The binder covers a broad, largely hydrophobic surface of protein E6 from Dyokappapapillomavirus, made up of a helix rich in tyrosines and the strands and loops around it.

Target sequence: MEGYPKTIAQLAAHSNFADSHLLLPCIFCGDFLTAADVIHFDTAPLTLLWRFGFPYACCIRCCNYAGMLEAYRYFQGLIPAAWVEQITGLSLLQLDVRCVTCLRRCSLGDKLSVLWRSSDFFVVRNRLKTVCQICGDAWSAAHSS

Starting binder, 86 residues: MKDDVINKKLVKVAKELGKDDPNSKKSKEVLKAFKDFDGKGLEEFLKKFKEQLGSDSIDEMLNVLGLVLDYPDSEEVKKTAKKLEQ

All structures and verdicts on binding here come from computer prediction of the interface, not from measurement. Each round makes swaps in the baseline, the best binder so far, and is compared with it.

## Round 1

What happens with Val11 to Asn, Leu46 to Met and Asp73 to Asn? The prediction stays level, and the baseline stands. Asn11 trades nonpolar contact for a hydrogen bond to target Gln76, and Met46 reaches target Leu69. Uncharged Asn73 loses the salt bridge to target Arg127, so gains and losses may cancel.

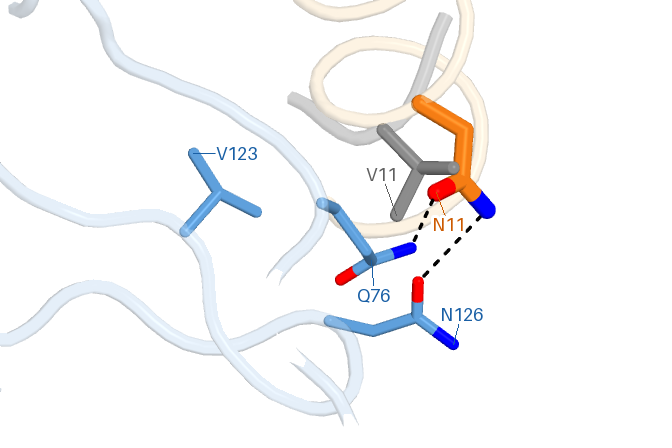
Val11 to Asn beside target Gln76 and Asn126, with the old side chain gray, the new one orange and target residues blue. The close-ups each come from a single predicted structure, whose polar contacts are dashed; the description keeps to bonds found in a majority of the models.

## Round 2

How do Lys35 to Trp, Leu65 to Tyr and Glu85 to Lys fare? They come out behind in the prediction. Trp35 leaves target Tyr72, and Lys85 moves from target Met1 to Phe52. Tyr65 adds a hydrogen bond to the backbone of target Gly67, but elsewhere the binder's Lys26 loses its salt bridge to target Asp120.

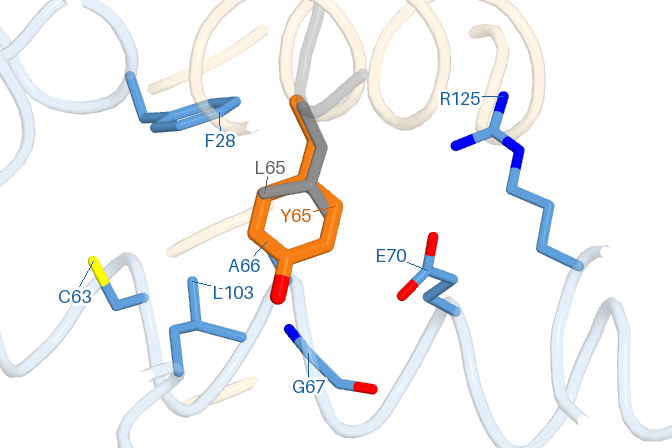
Leu65 to Tyr among target Phe28, Ala66, Gly67 and Glu70.

## Round 3

What about Val11 to Phe, Lys48 to Gly and Leu62 to Ile? The set is predicted to destabilize the complex. Phe11 loses target Gln76, and Gly48 has no side chain to pair with target Asp31. Ile62, branched nearer its backbone, gives up target Leu69 and a hydrogen bond to target Arg125.

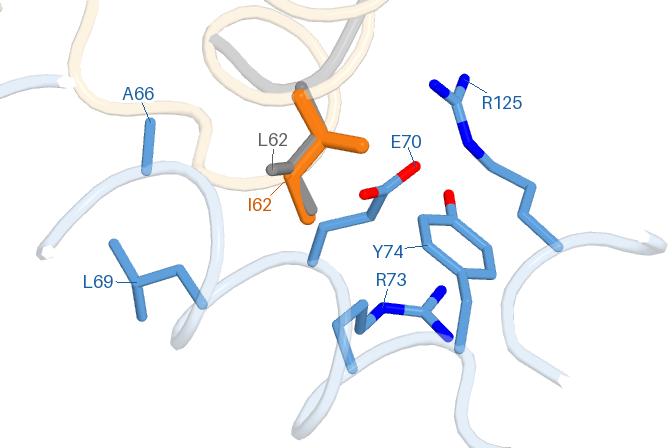
Leu62 to Ile near target Leu69, Tyr74 and Arg125.

## Round 4

Where do Phe37 to Leu, Met61 to Tyr and Leu84 to Glu leave the design? Far behind in the prediction. Leu37 loses target Asn64 and Tyr65, and Glu84 lets go of target Arg51. Flexible Met61 nestles among target Phe28, Ala66 and Leu69, whereas the rigid tyrosine hardly makes contact, suggesting a poor fit.

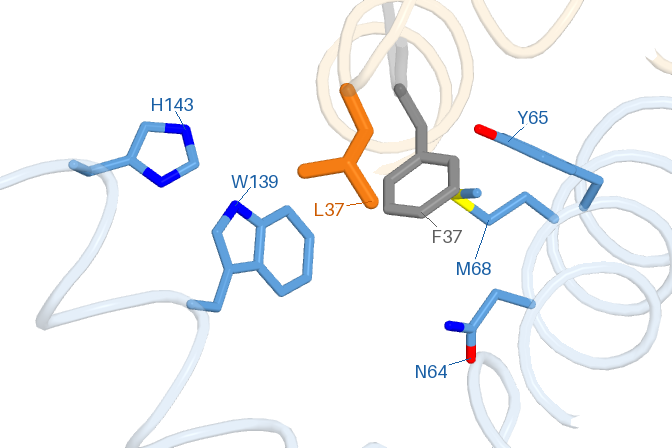
Phe37 to Leu with target Asn64, Tyr65 and Met68.

## Round 5

What follows from Phe34 to Tyr, Val64 to Glu and Asp70 to Phe? They are predicted to destabilize the complex severely. The binder settles differently, with Tyr34 abandoning the patch around target Met68, Tyr72 and Phe122. Glu64 leaves target Ile27 and Phe28, greasy neighbors that probably reject a charge. New contacts from Phe70, including target Phe28 and Leu46, do not compensate.

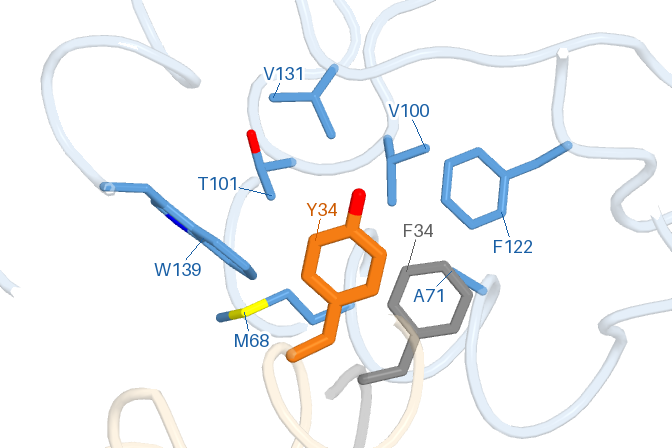
Phe34 to Tyr with target Met68, Phe122, Val131 and Trp139.

## Round 6

How does the binder take Ile6 to Leu, Ala14 to Val and Leu69 to Phe? It comes out behind in the prediction. Leu6 loses target Leu90, and Val14 shifts from target Gly77 to Gln76. Phe69 adds target Leu46, but the binder's Val68 slips off target Phe28, so the added bulk may displace neighbors.

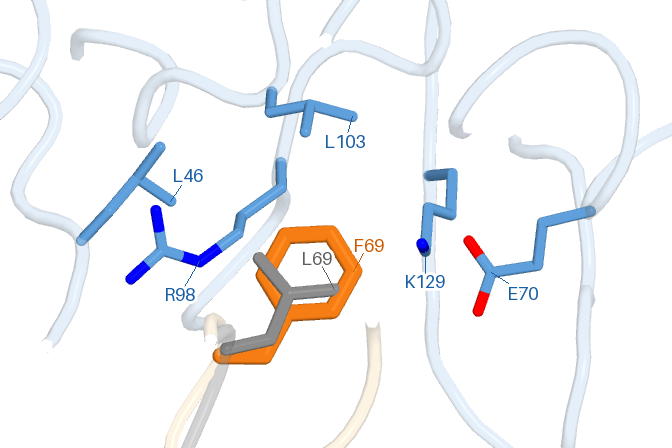
Leu69 to Phe near target Leu46, Arg98 and Leu103.

## Round 7

What does Leu53 to Met do alone? The prediction hardly moves, and the baseline stays. Both side chains lie against target Ile27 and Arg51, as suits their similar size and nonpolar character.

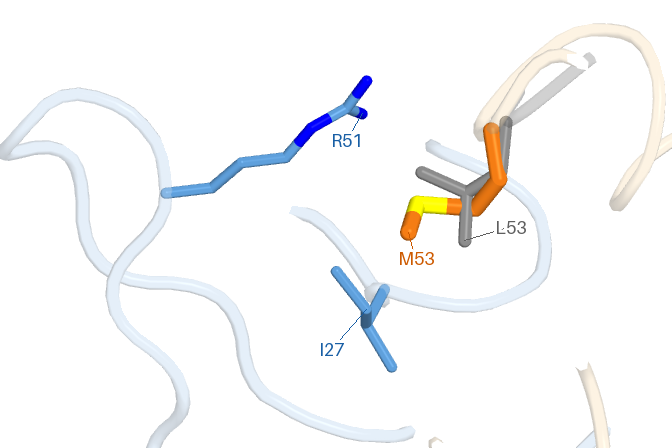
Leu53 to Met beside target Ile27 and Arg51.

## Round 8

What is the effect of Asp3 to Gln, Val13 to Ala and Leu42 to Ile? They come out ahead in the prediction and enter the baseline. Position 3 stays off the target, Ile42 keeps target Tyr65 and Leu69, and Ala13 keeps target Ile87 while losing Ile79. The binder's Leu17 now reaches that Ile79, and its Asn63 hydrogen-bonds to target Arg125. Alanine may let the first helix settle better, but no swap can be credited alone.

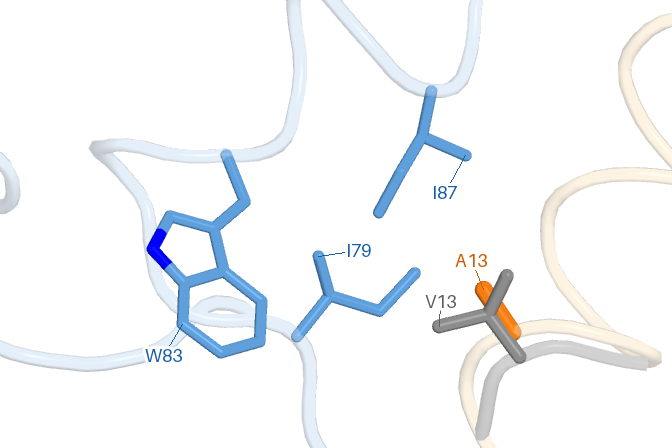
Val13 to Ala near target Ile79, Trp83 and Ile87.

## Round 9

Does Leu84 to Phe matter? The predicted stability is about the same, so it is not kept. The ring adds target Ile27 and Leu49 but loses the backbone hydrogen bond to target Arg51, perhaps an even trade.

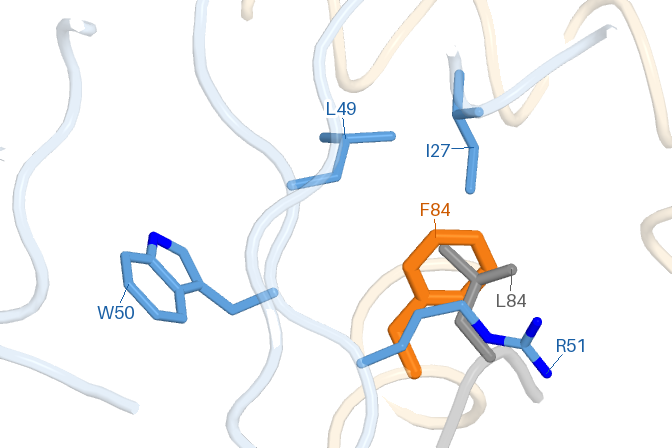
Leu84 to Phe with target Ile27, Leu49 and Arg51.

## Round 10

And Gln52 to Val? It draws level in the prediction, leaving the baseline unchanged. Valine rests against target Cys29 instead of Phe28 and cannot make glutamine's hydrogen bond to the backbone of target Cys26. That bond appears dispensable.

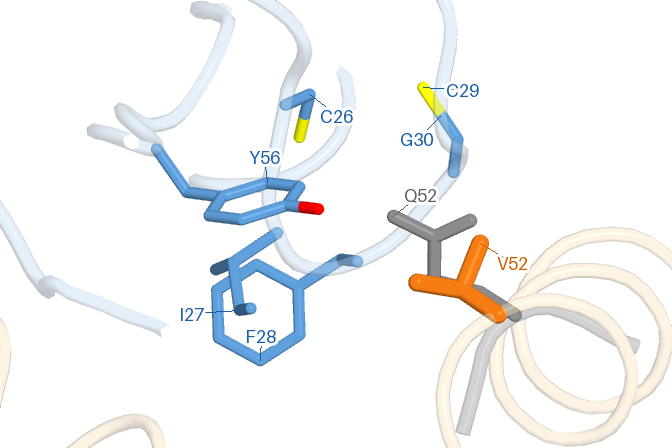
Gln52 to Val beside target Cys26, Phe28 and Cys29.

## Round 11

How does Leu53 to Met fare on the present baseline? It comes out neither ahead nor behind in the prediction and is set aside. Target Ile27 and Arg51 again accept either side chain.

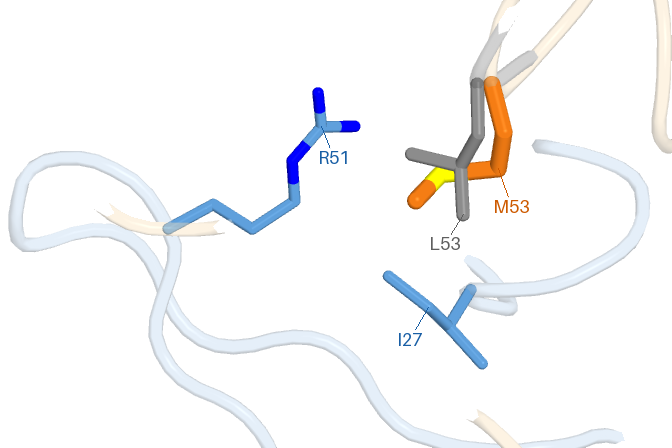
Leu53 to Met next to target Ile27 and Arg51.

## Round 12

What comes of Leu31 to Ile, Phe45 to Ala and Val68 to Ile? Together they are predicted to destabilize the complex. Ile31 keeps its partners, and Ile68 adds target Cys58. The likeliest cost is at position 45, where phenylalanine spans target Phe28, Cys62, Tyr65, Ala66 and Leu69, but alanine reaches only Tyr65.

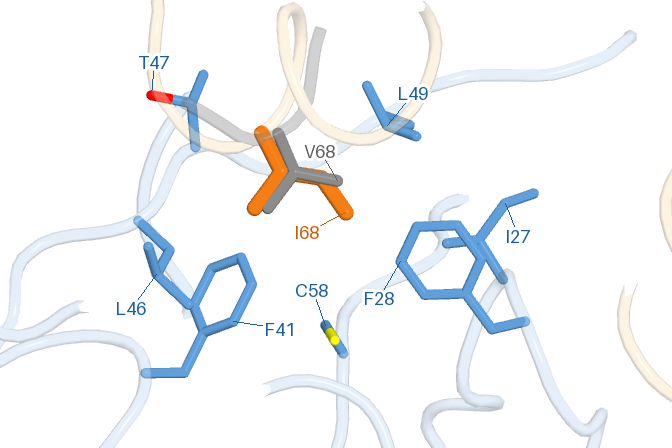
Val68 to Ile among target Phe28, Leu46, Leu49 and Cys58.

## Round 13

What about Ala14 to Tyr, Phe45 to Ala and Asp70 to Gln? This design comes out behind in the prediction. Gln70 gains a hydrogen bond to target Thr47, but Tyr14 leaves target Gly77 and Val123 for Gln76, perhaps for lack of room. Ala45 again vacates most of the ring's hydrophobic site.

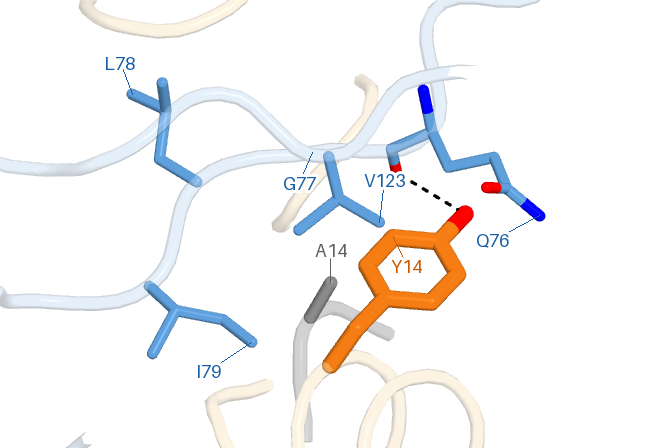
Ala14 to Tyr near target Gln76, Gly77 and Val123.

## Round 14

How do Ser27 to Asn, Gln52 to Val and Val68 to Leu perform? They are predicted to stabilize the complex, and all join the baseline. Asn27 stays against target Phe75, while Val52 meets target Cys29 and makes a backbone hydrogen bond to target Arg51. Leu68 trades target Leu46 for Phe41 and Cys58. Since Val52 alone made little difference, better filling of this hydrophobic pocket is a plausible, though unproven, cause.

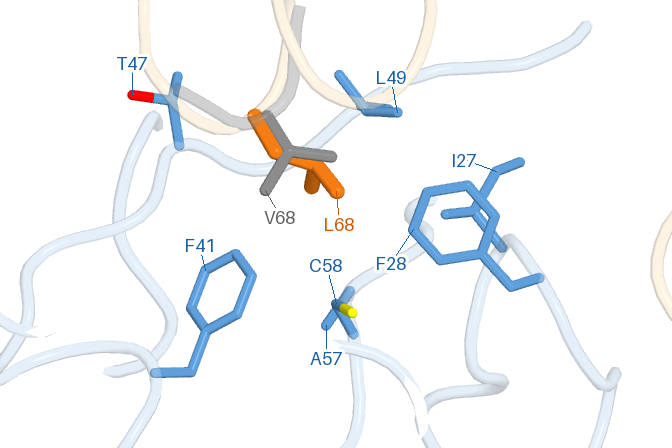
Val68 to Leu among target Phe28, Phe41, Leu49 and Cys58.

## Round 15

Where do Ala14 to Asn, Leu17 to Lys and Leu65 to Tyr land? They come out far behind in the prediction. Asn14 and Lys17 hydrogen-bond to the target backbone, and Tyr65 to target Glu70 and Lys129. Yet Asn14 leaves target Gly77 and Val123, and the binder's Ile6 and Val11 shed contacts. The polar swaps may unseat the first helix.

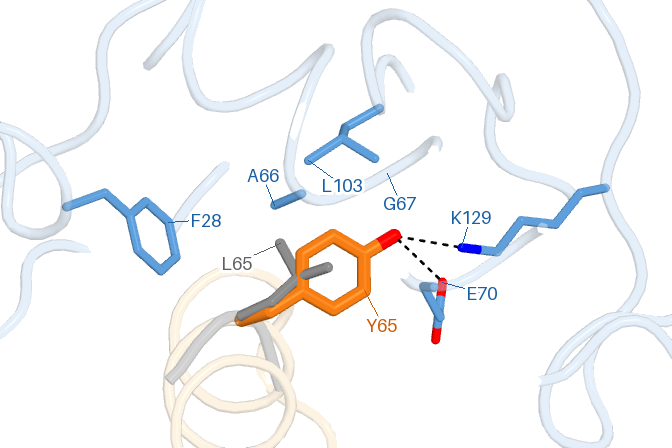
Leu65 to Tyr near target Gly67, Glu70 and Lys129.

## Round 16

What does Gln86 to Leu do at the binder's C-terminus? It comes out ahead in the prediction and becomes part of the baseline. Glutamine only grazes target Phe52, whereas leucine lies against target Leu49 and Arg51. This lone swap probably works by covering nonpolar surface, which even arginine offers along its stalk.

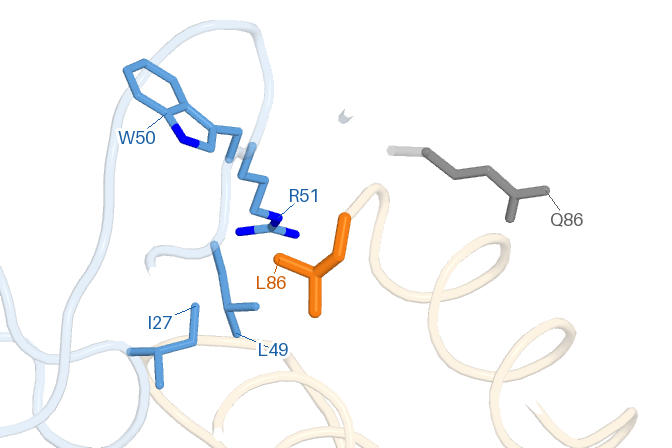
Gln86 to Leu near target Leu49 and Arg51, with the old binder laid onto the new pose.

## Round 17

What happens with Leu10 to Ser, Lys15 to Asn and Glu85 to Trp? Predicted stability changes little, and the baseline holds. Asn15 stays peripheral, and Trp85 keeps target Phe52. Ser10 loses target Ile79 and Thr88, though the binder's Ala13 picks up Ile79, which may soften the loss.

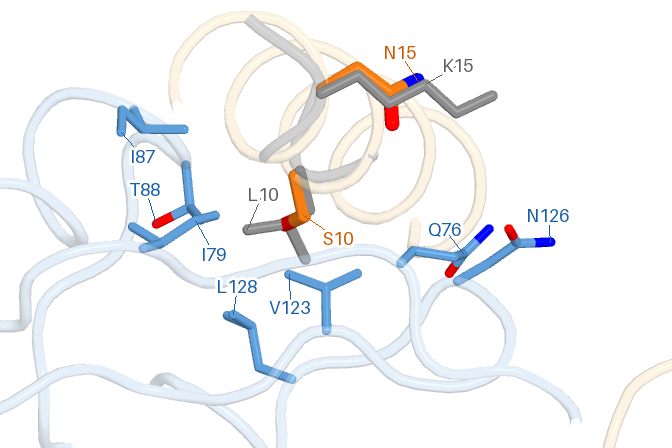
Leu10 to Ser and Lys15 to Asn with target Gln76, Ile79, Thr88 and Leu128.

## Round 18

How do Lys26 to Tyr, Leu67 to Val and Asp70 to Asn turn out? They are predicted to destabilize the complex greatly. Val67 still meets target Leu49, and Asn70 remains marginal. Tyr26 loses both the contact with target Leu78 and the salt bridge to target Asp120, making it the leading suspect.

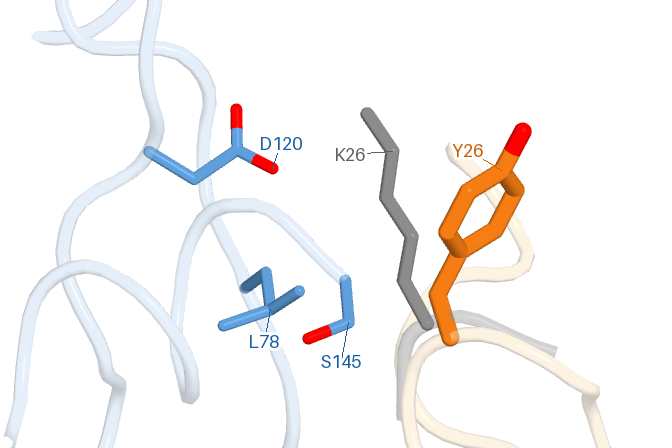
Lys26 to Tyr near target Leu78 and Asp120.

## What this target wants

The best design carries the swaps from rounds 8, 14 and 16. It comes out far ahead of the start in the prediction, with a confidently modelled interface.

Final sequence: MKQDVINKKLVKAAKELGKDDPNSKKNKEVLKAFKDFDGKGIEEFLKKFKEVLGSDSIDEMLNVLGLLLDYPDSEEVKKTAKKLEL

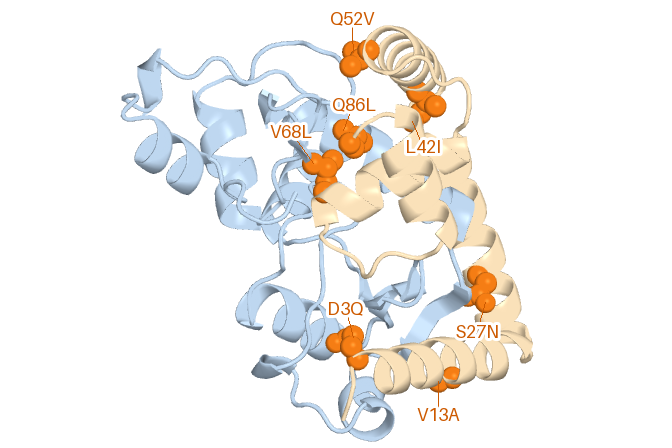
The final complex, with the target pale blue, the binder pale orange and side chains that differ from the start as orange spheres.

The predictions favor a broad hydrophobic face. The binder's Phe34, Phe37 and Phe45 cover the target helix around Tyr65 and Met68, while its Phe49, Met61, Val64 and Leu68 surround target Phe28. They also favor a small residue at binder position 14, a lysine at 26 to pair with target Asp120, and a leucine at 86 against target Leu49 and Arg51. Binder positions 52, 53 and 84 tolerate some substitution.

Designs fall behind in the prediction when they shrink the binder's Phe45, enlarge its Ala14, place tyrosine at its positions 34, 61 or 65, or put a charge at 64. These warnings are inferences from grouped swaps, but they suggest that new hydrogen bonds seldom repay lost nonpolar fit on this surface.